Interviewer: A tryptophan on one of its strands is the landmark of this site on HypA, a putative hydrogenase nickel insertion protein from Corynebacterium. The binder is a nanobody, numbered sequentially along the chain rather than by an antibody scheme.

The target sequence is: MTSTVVVFHIATPARLGARFESVHEVALSTQLARLVSKAAEGRRVLTVRLEIGALRQVVPETLVYAWGFVTKNTQLEGAELDVAWVPVRLRCAEGHVTEKQGWGFGCDYCDASTTVVTGEEFRVIDIDVEAS

The starting nanobody is: QWQLVESGGGLVQAGGSLRLSCTASGFSIRIARMGWYRQTAGNEREWVAFIVNDDYIRYADSVEGRFTISRDNAKNTVYLQMNSLKPEDTAVYYCAAKPLIYRRGERNRYWGQGTPVTVSS

That tryptophan is the target's W85. What kind of evidence is there about binding around it?

Designer: Nothing here comes from an experiment; the structures and the effects on binding are all computed. Each design is compared with the parent, meaning the best design so far.

Interviewer: What does R103→L, in the nanobody's CDR3, do?

Designer: Predicted affinity decreases, so the starting sequence remains the parent. The edit trades a long, positively charged side chain for a shorter hydrophobic one. Neither version can be placed reliably on the target, so there are no contacts to explain the difference.

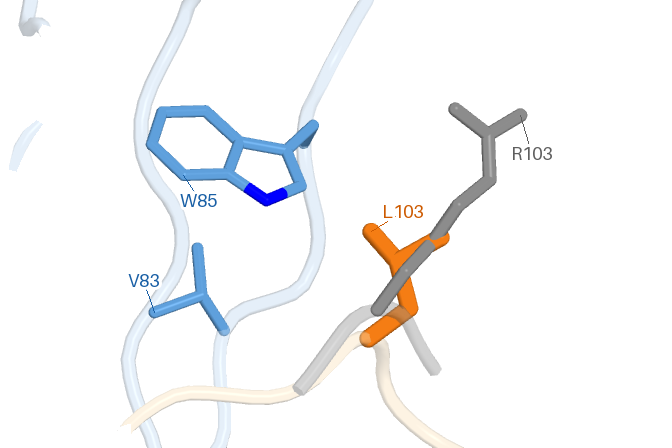
R103→L near target V83 and W85, with the old binder laid onto the new pose, the old side chain in gray, the new one in orange and target residues in blue. The close-ups each come from a single predicted structure, whose polar contacts are dashed; a bond that most other predictions lack is treated as absent in the text.

Interviewer: What about A32→N in CDR1 together with I101→Y in CDR3?

Designer: That design scores above the parent, and both edits are carried forward. The nanobody now has a well-defined position, with its Y101 lying against the target's P60, V83 and W85. Its N32 makes no consistent contact.

Proline, valine and tryptophan offer a largely nonpolar surface, which a broad aromatic ring may cover better than a branched isoleucine. That makes tyrosine a chemically sensible fit, but the edits arrive together, so neither can take the credit alone.

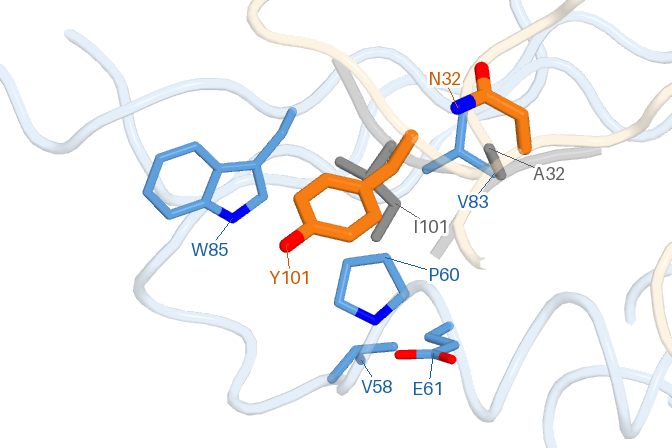
I101→Y and A32→N, with target V58, P60, E61, V83 and W85.

Interviewer: How does K98→G, also in CDR3, fare?

Designer: It is strongly disfavored by the calculation. In the parent, the binder's K98 rests against the target's E80 and D82 and forms salt bridges with both. Glycine has no side chain to reach these acidic strand residues, and the design has no reliable placement. The lost charge may be responsible, as may the extra flexibility glycine gives a loop.

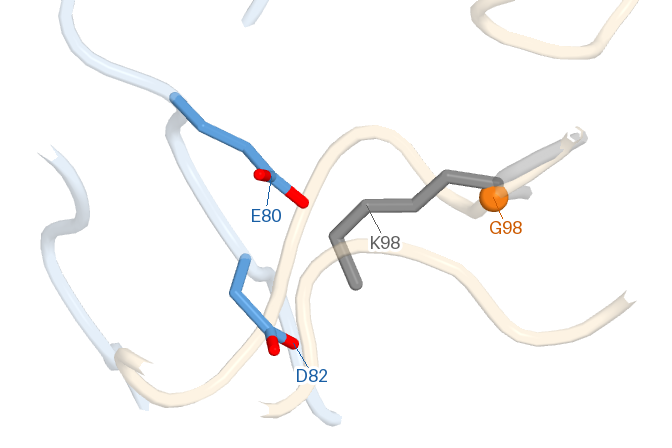
K98→G beside target E80 and D82, with the variant laid onto the parent's pose.

Interviewer: And R103→L again, on this parent?

Designer: Predicted affinity decreases sharply. Here the binder's R103 forms a salt bridge with the target's E99, although it also sits near the target's positively charged R89. Leucine removes both the attraction and the possible repulsion, and the binding position becomes uncertain. Since the edit loses in both backgrounds, I infer that arginine is worth more here than its like-charged neighbor costs.

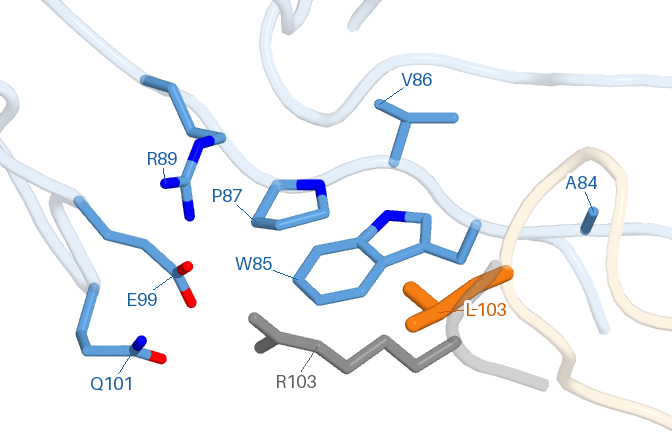
R103→L near target P87, R89 and E99, with the variant laid onto the parent's pose.

Interviewer: In CDR2, what happens with N53→S?

Designer: Predicted affinity increases greatly, and this design becomes the parent. The local contacts don't explain it, as asparagine and serine both only graze Y65 on a target helix. The gains are elsewhere. Binder R33 forms a salt bridge with target E80, binder R58 settles against target K72, and binder D61 pairs with target R44. Perhaps the smaller side chain lets this face of the nanobody seat more closely.

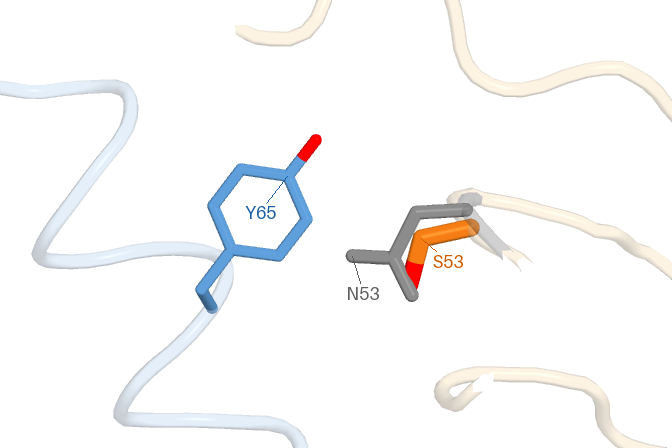
N53→S next to target Y65.

Interviewer: R109→E reverses a charge in CDR3. What follows?

Designer: The calculation favors it, so it is kept in the new parent. The binder's R109 has a salt bridge with the target's E80, whereas E109 has no lasting target contact. Binder K98 also loses its packing and salt bridge with target D82. In exchange, binder R33 and E44 gain hydrogen bonds to the backbone of target L81 and T2, respectively, and binder S53 now sits against target Y65.

One possible reading is that target E80 is already well served by the binder's R33 and K98, and that removing another positive charge lets them settle better. A salt bridge in a model is not necessarily worth keeping.

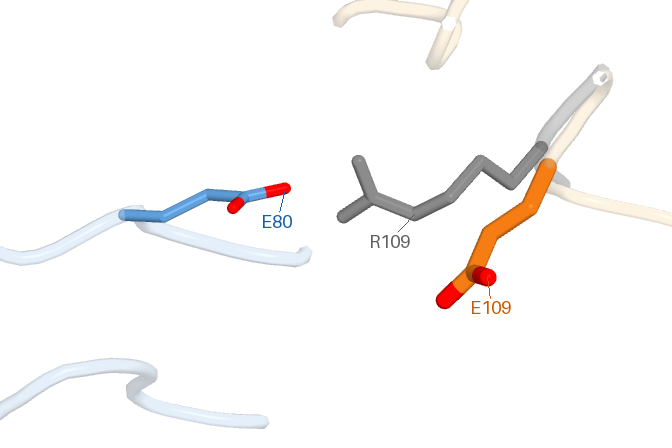
R109→E and target E80.

Interviewer: What is the effect of R58→Y in CDR2?

Designer: The design scores far below the parent. The binder's R58 hydrogen-bonds to the backbone of target G68, lies along target K72, E77 and G78, and forms a salt bridge with that E77. Tyrosine holds none of these contacts. The nanobody shifts, and its framework loses contacts too: E44 with target T2, and W47 with target G78. Arginine's flexible stem and charged tip seem to suit this spot in a way a rigid, neutral ring does not.

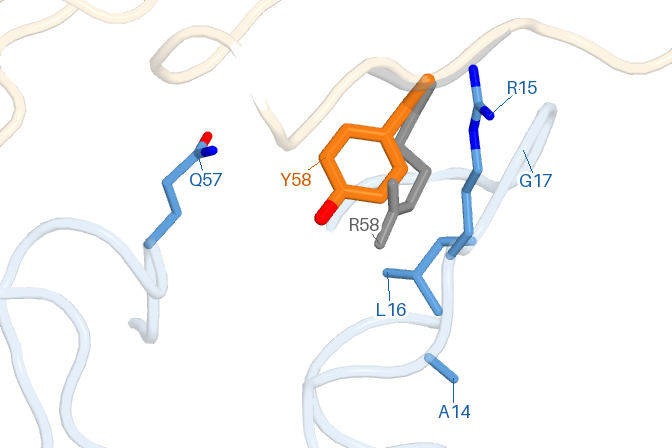
R58→Y with target A14, R15, L16, G17 and Q57, the old binder laid onto the new pose.

Interviewer: And R104→K, in CDR3?

Designer: Predicted affinity is essentially unchanged, and the parent keeps its arginine. Lysine preserves the salt bridge with target E51, the packing against target E51 and V86, and the backbone hydrogen bond with target W85. Both side chains lie near the target's positive R123. Lysine gives up the contact with target A84 and the salt bridge with target E121, which suggests that those add little.

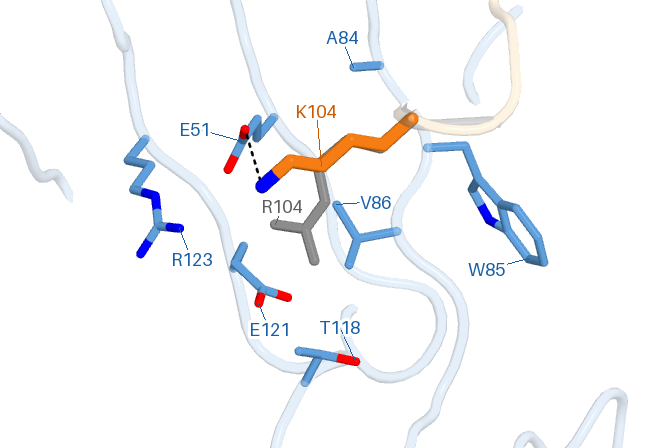
R104→K among target E51, A84, W85, V86, E121 and R123.

Interviewer: What does Y102→R do in the same loop?

Designer: It brings a large decrease in predicted affinity. The binder's Y102 pairs its backbone with target V83 and W85, as neighboring strands do in a sheet. It also lies over target D82, V83 and A84 and hydrogen-bonds to that D82. With arginine, no dependable binding arrangement emerges. Arginine could in principle pair with the aspartate, so the result suggests that the shape of the side chain matters more than an opposite charge.

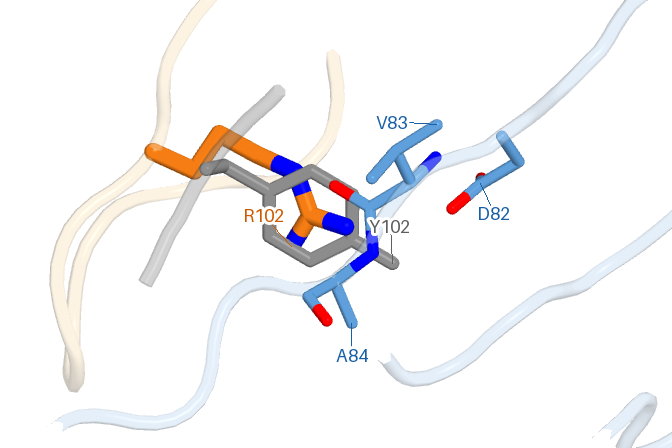
Y102→R by target D82, V83 and A84, with the variant laid onto the parent's pose.

Interviewer: Suppose Y102→R comes with Y56→H in CDR2.

Designer: The pair scores far below the parent. The binder's Y56 normally rests on V64, Y65 and G68 of the target helix, and histidine is smaller and more polar. The design again lacks a settled position. Because Y102→R is heavily disfavored alone, this says little about histidine, except that it does not rescue the design.

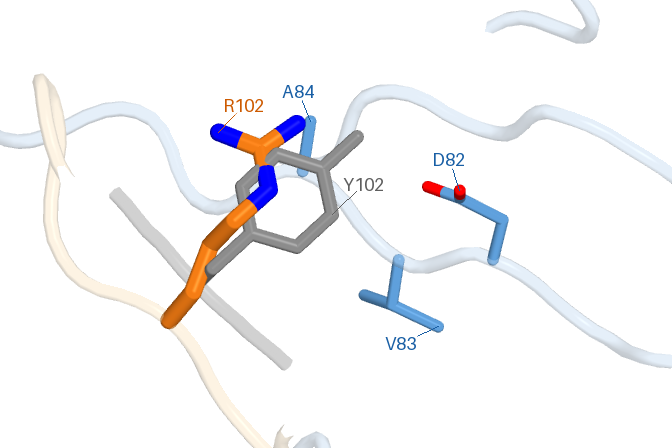
Y102→R in the doubly edited design, laid onto the parent's pose beside target D82, V83 and A84.

Interviewer: How about S28→T in CDR1?

Designer: It scores about level with the parent and is not carried forward. Neither serine nor threonine touches the target consistently. Target Y65 gains a contact with binder L100 and loses one with binder S53. An extra methyl group outside the interface appears to matter little.

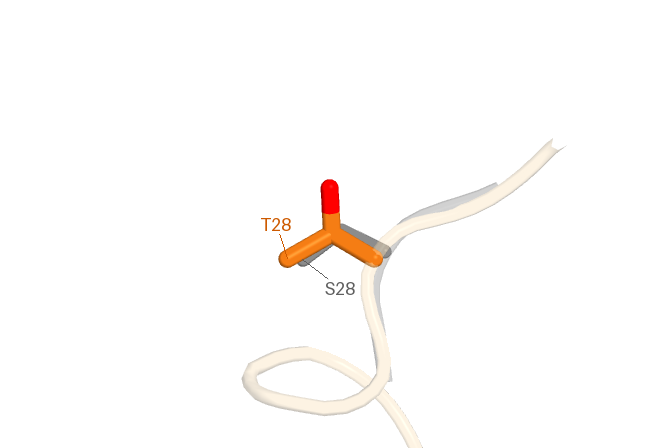
S28→T, with no target residue close enough to be drawn.

Interviewer: What comes of Y56→W in CDR2?

Designer: The calculation disfavors it by a wide margin. Tryptophan touches the same target residues as tyrosine, V64, Y65 and G68, so the local contacts give no reason. Elsewhere, binder R33 loses its hydrogen bond to the backbone of target L81, and binder E44 loses its hydrogen bonds to target T2. The bulkier ring may nudge the nanobody enough to disturb these distant polar contacts.

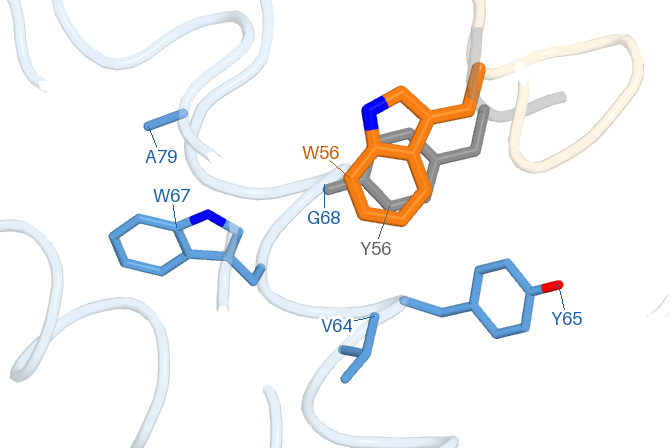
Y56→W with target V64, Y65, W67, G68 and A79.

Interviewer: And V52→I in CDR2, combined with Y101→F in CDR3?

Designer: Predicted affinity decreases steeply. In the parent, binder V52 touches target Y65, and binder Y101 covers target P60, V83 and W85. The edits only add a methylene group and remove a hydroxyl, yet the nanobody can no longer be placed with confidence. Crowding at the helix or the missing hydroxyl could be responsible, and this design cannot separate them.

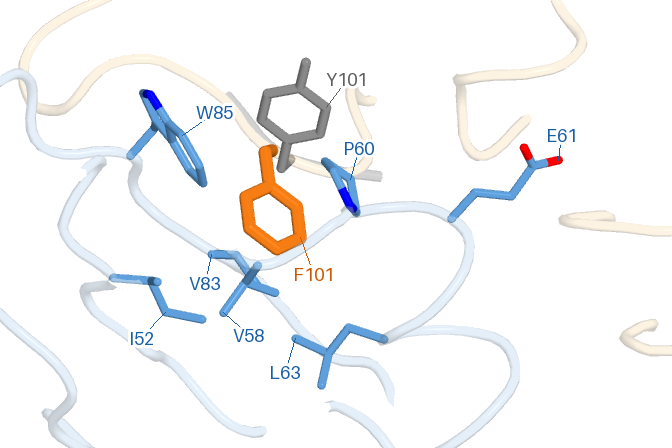
Y101→F amid target residues including P60, E61, L63, V83 and W85.

Interviewer: What about Y101→R with R103→T?

Designer: This design falls far below the parent in score. Arginine puts a charge where binder Y101 meets the nonpolar patch by target W85. Threonine is short and neutral, unlike binder R103, which leans on target P87 and reaches target E99 for a salt bridge. No clear binding position remains, and either edit or both could be the cause.

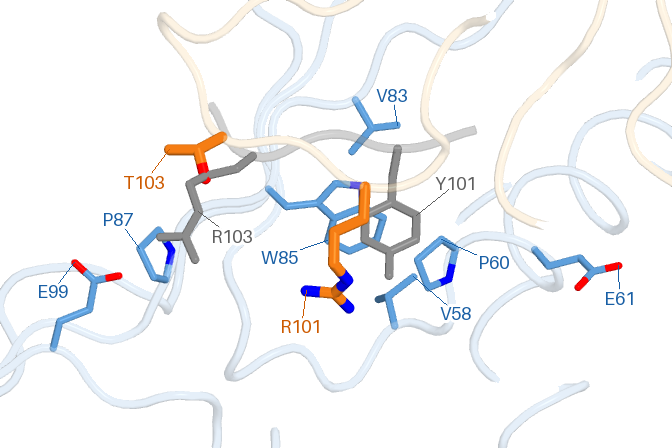
Y101→R and R103→T with target P60, V83, W85, P87 and E99.

Interviewer: How does Y101→F do alongside R104→N?

Designer: The combination is heavily disfavored by the calculation, and its placement is uncertain. Phenylalanine keeps a ring for the patch at target P60, V83 and W85, but asparagine cannot reproduce the salt bridges from binder R104 to target E51 and E121. Since lysine is tolerated there, lost charge is a plausible cause. However, Y101→F appears in both this design and the disfavored one with V52→I, so it may also contribute.

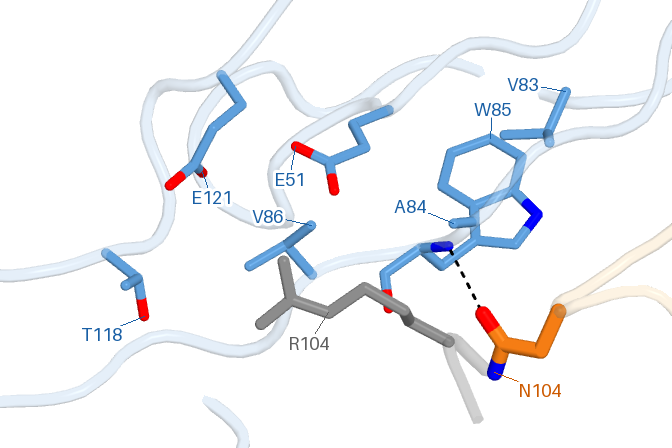
R104→N near target E51, A84, W85, V86 and E121.

Interviewer: What does Y102→F do?

Designer: Predicted affinity decreases greatly, and the parent stands. Phenylalanine lacks the hydroxyl that lets a tyrosine side chain hydrogen-bond. The nanobody moves, and its F102 merely brushes target W85, without the hydrogen bond to target D82, the packing along the strand or the backbone pairing. Taken with Y102→R, this suggests that the position needs the ring and the hydroxyl together.

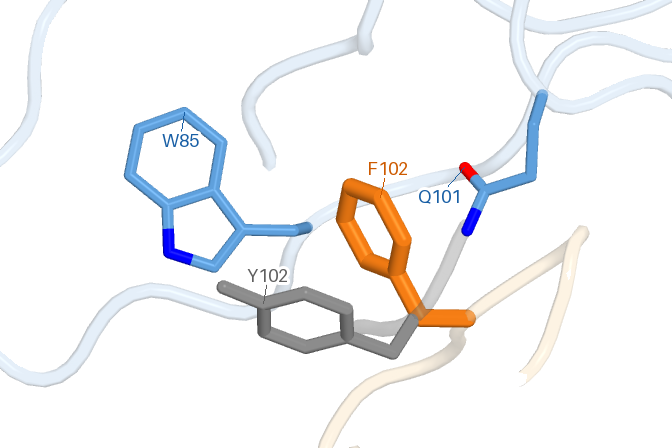
Y102→F with target W85 and Q101, the old binder laid onto the new pose.

Interviewer: Which design is best overall?

Designer: The one carrying A32→N, N53→S, I101→Y and R109→E. It scores far above the starting nanobody, and its interface is predicted with confidence.

Its sequence is: QWQLVESGGGLVQAGGSLRLSCTASGFSIRINRMGWYRQTAGNEREWVAFIVSDDYIRYADSVEGRFTISRDNAKNTVYLQMNSLKPEDTAVYYCAAKPLYYRRGERNEYWGQGTPVTVSS

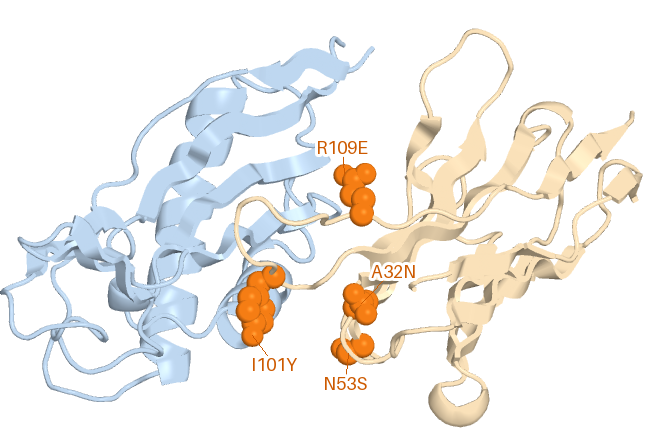
The whole final complex, with the target in pale blue, the binder in pale orange and the side chains that differ from the start as orange spheres.

Interviewer: So what does this target want from a binder?

Designer: The predictions favor a CDR3 that runs along the target strand bearing W85 and pairs with its backbone. They favor tyrosine at binder position 102, for packing and a hydrogen bond to target D82. Tyrosine at 101 covers the nonpolar patch, though no single edit isolates its contribution. Positive side chains follow: arginine at 103 for target E99, and arginine or lysine at 104 for target E51. Binder K98 and R33 meet target E80.

In CDR2, the predictions favor a small serine at 53, tyrosine at 56 against the target helix, and arginine at 58 reaching target E77. The binder's framework residues E44, W47 and D61 extend the modelled interface, although no edit tests them directly.

They disfavor taking the positive side chain from binder positions 58, 98 or 103, enlarging 56 to tryptophan, and replacing Y102, even with phenylalanine. Nor is positive charge favored everywhere near this acidic surface: at binder position 109, a glutamate with no steady partner scores above an arginine with a salt bridge.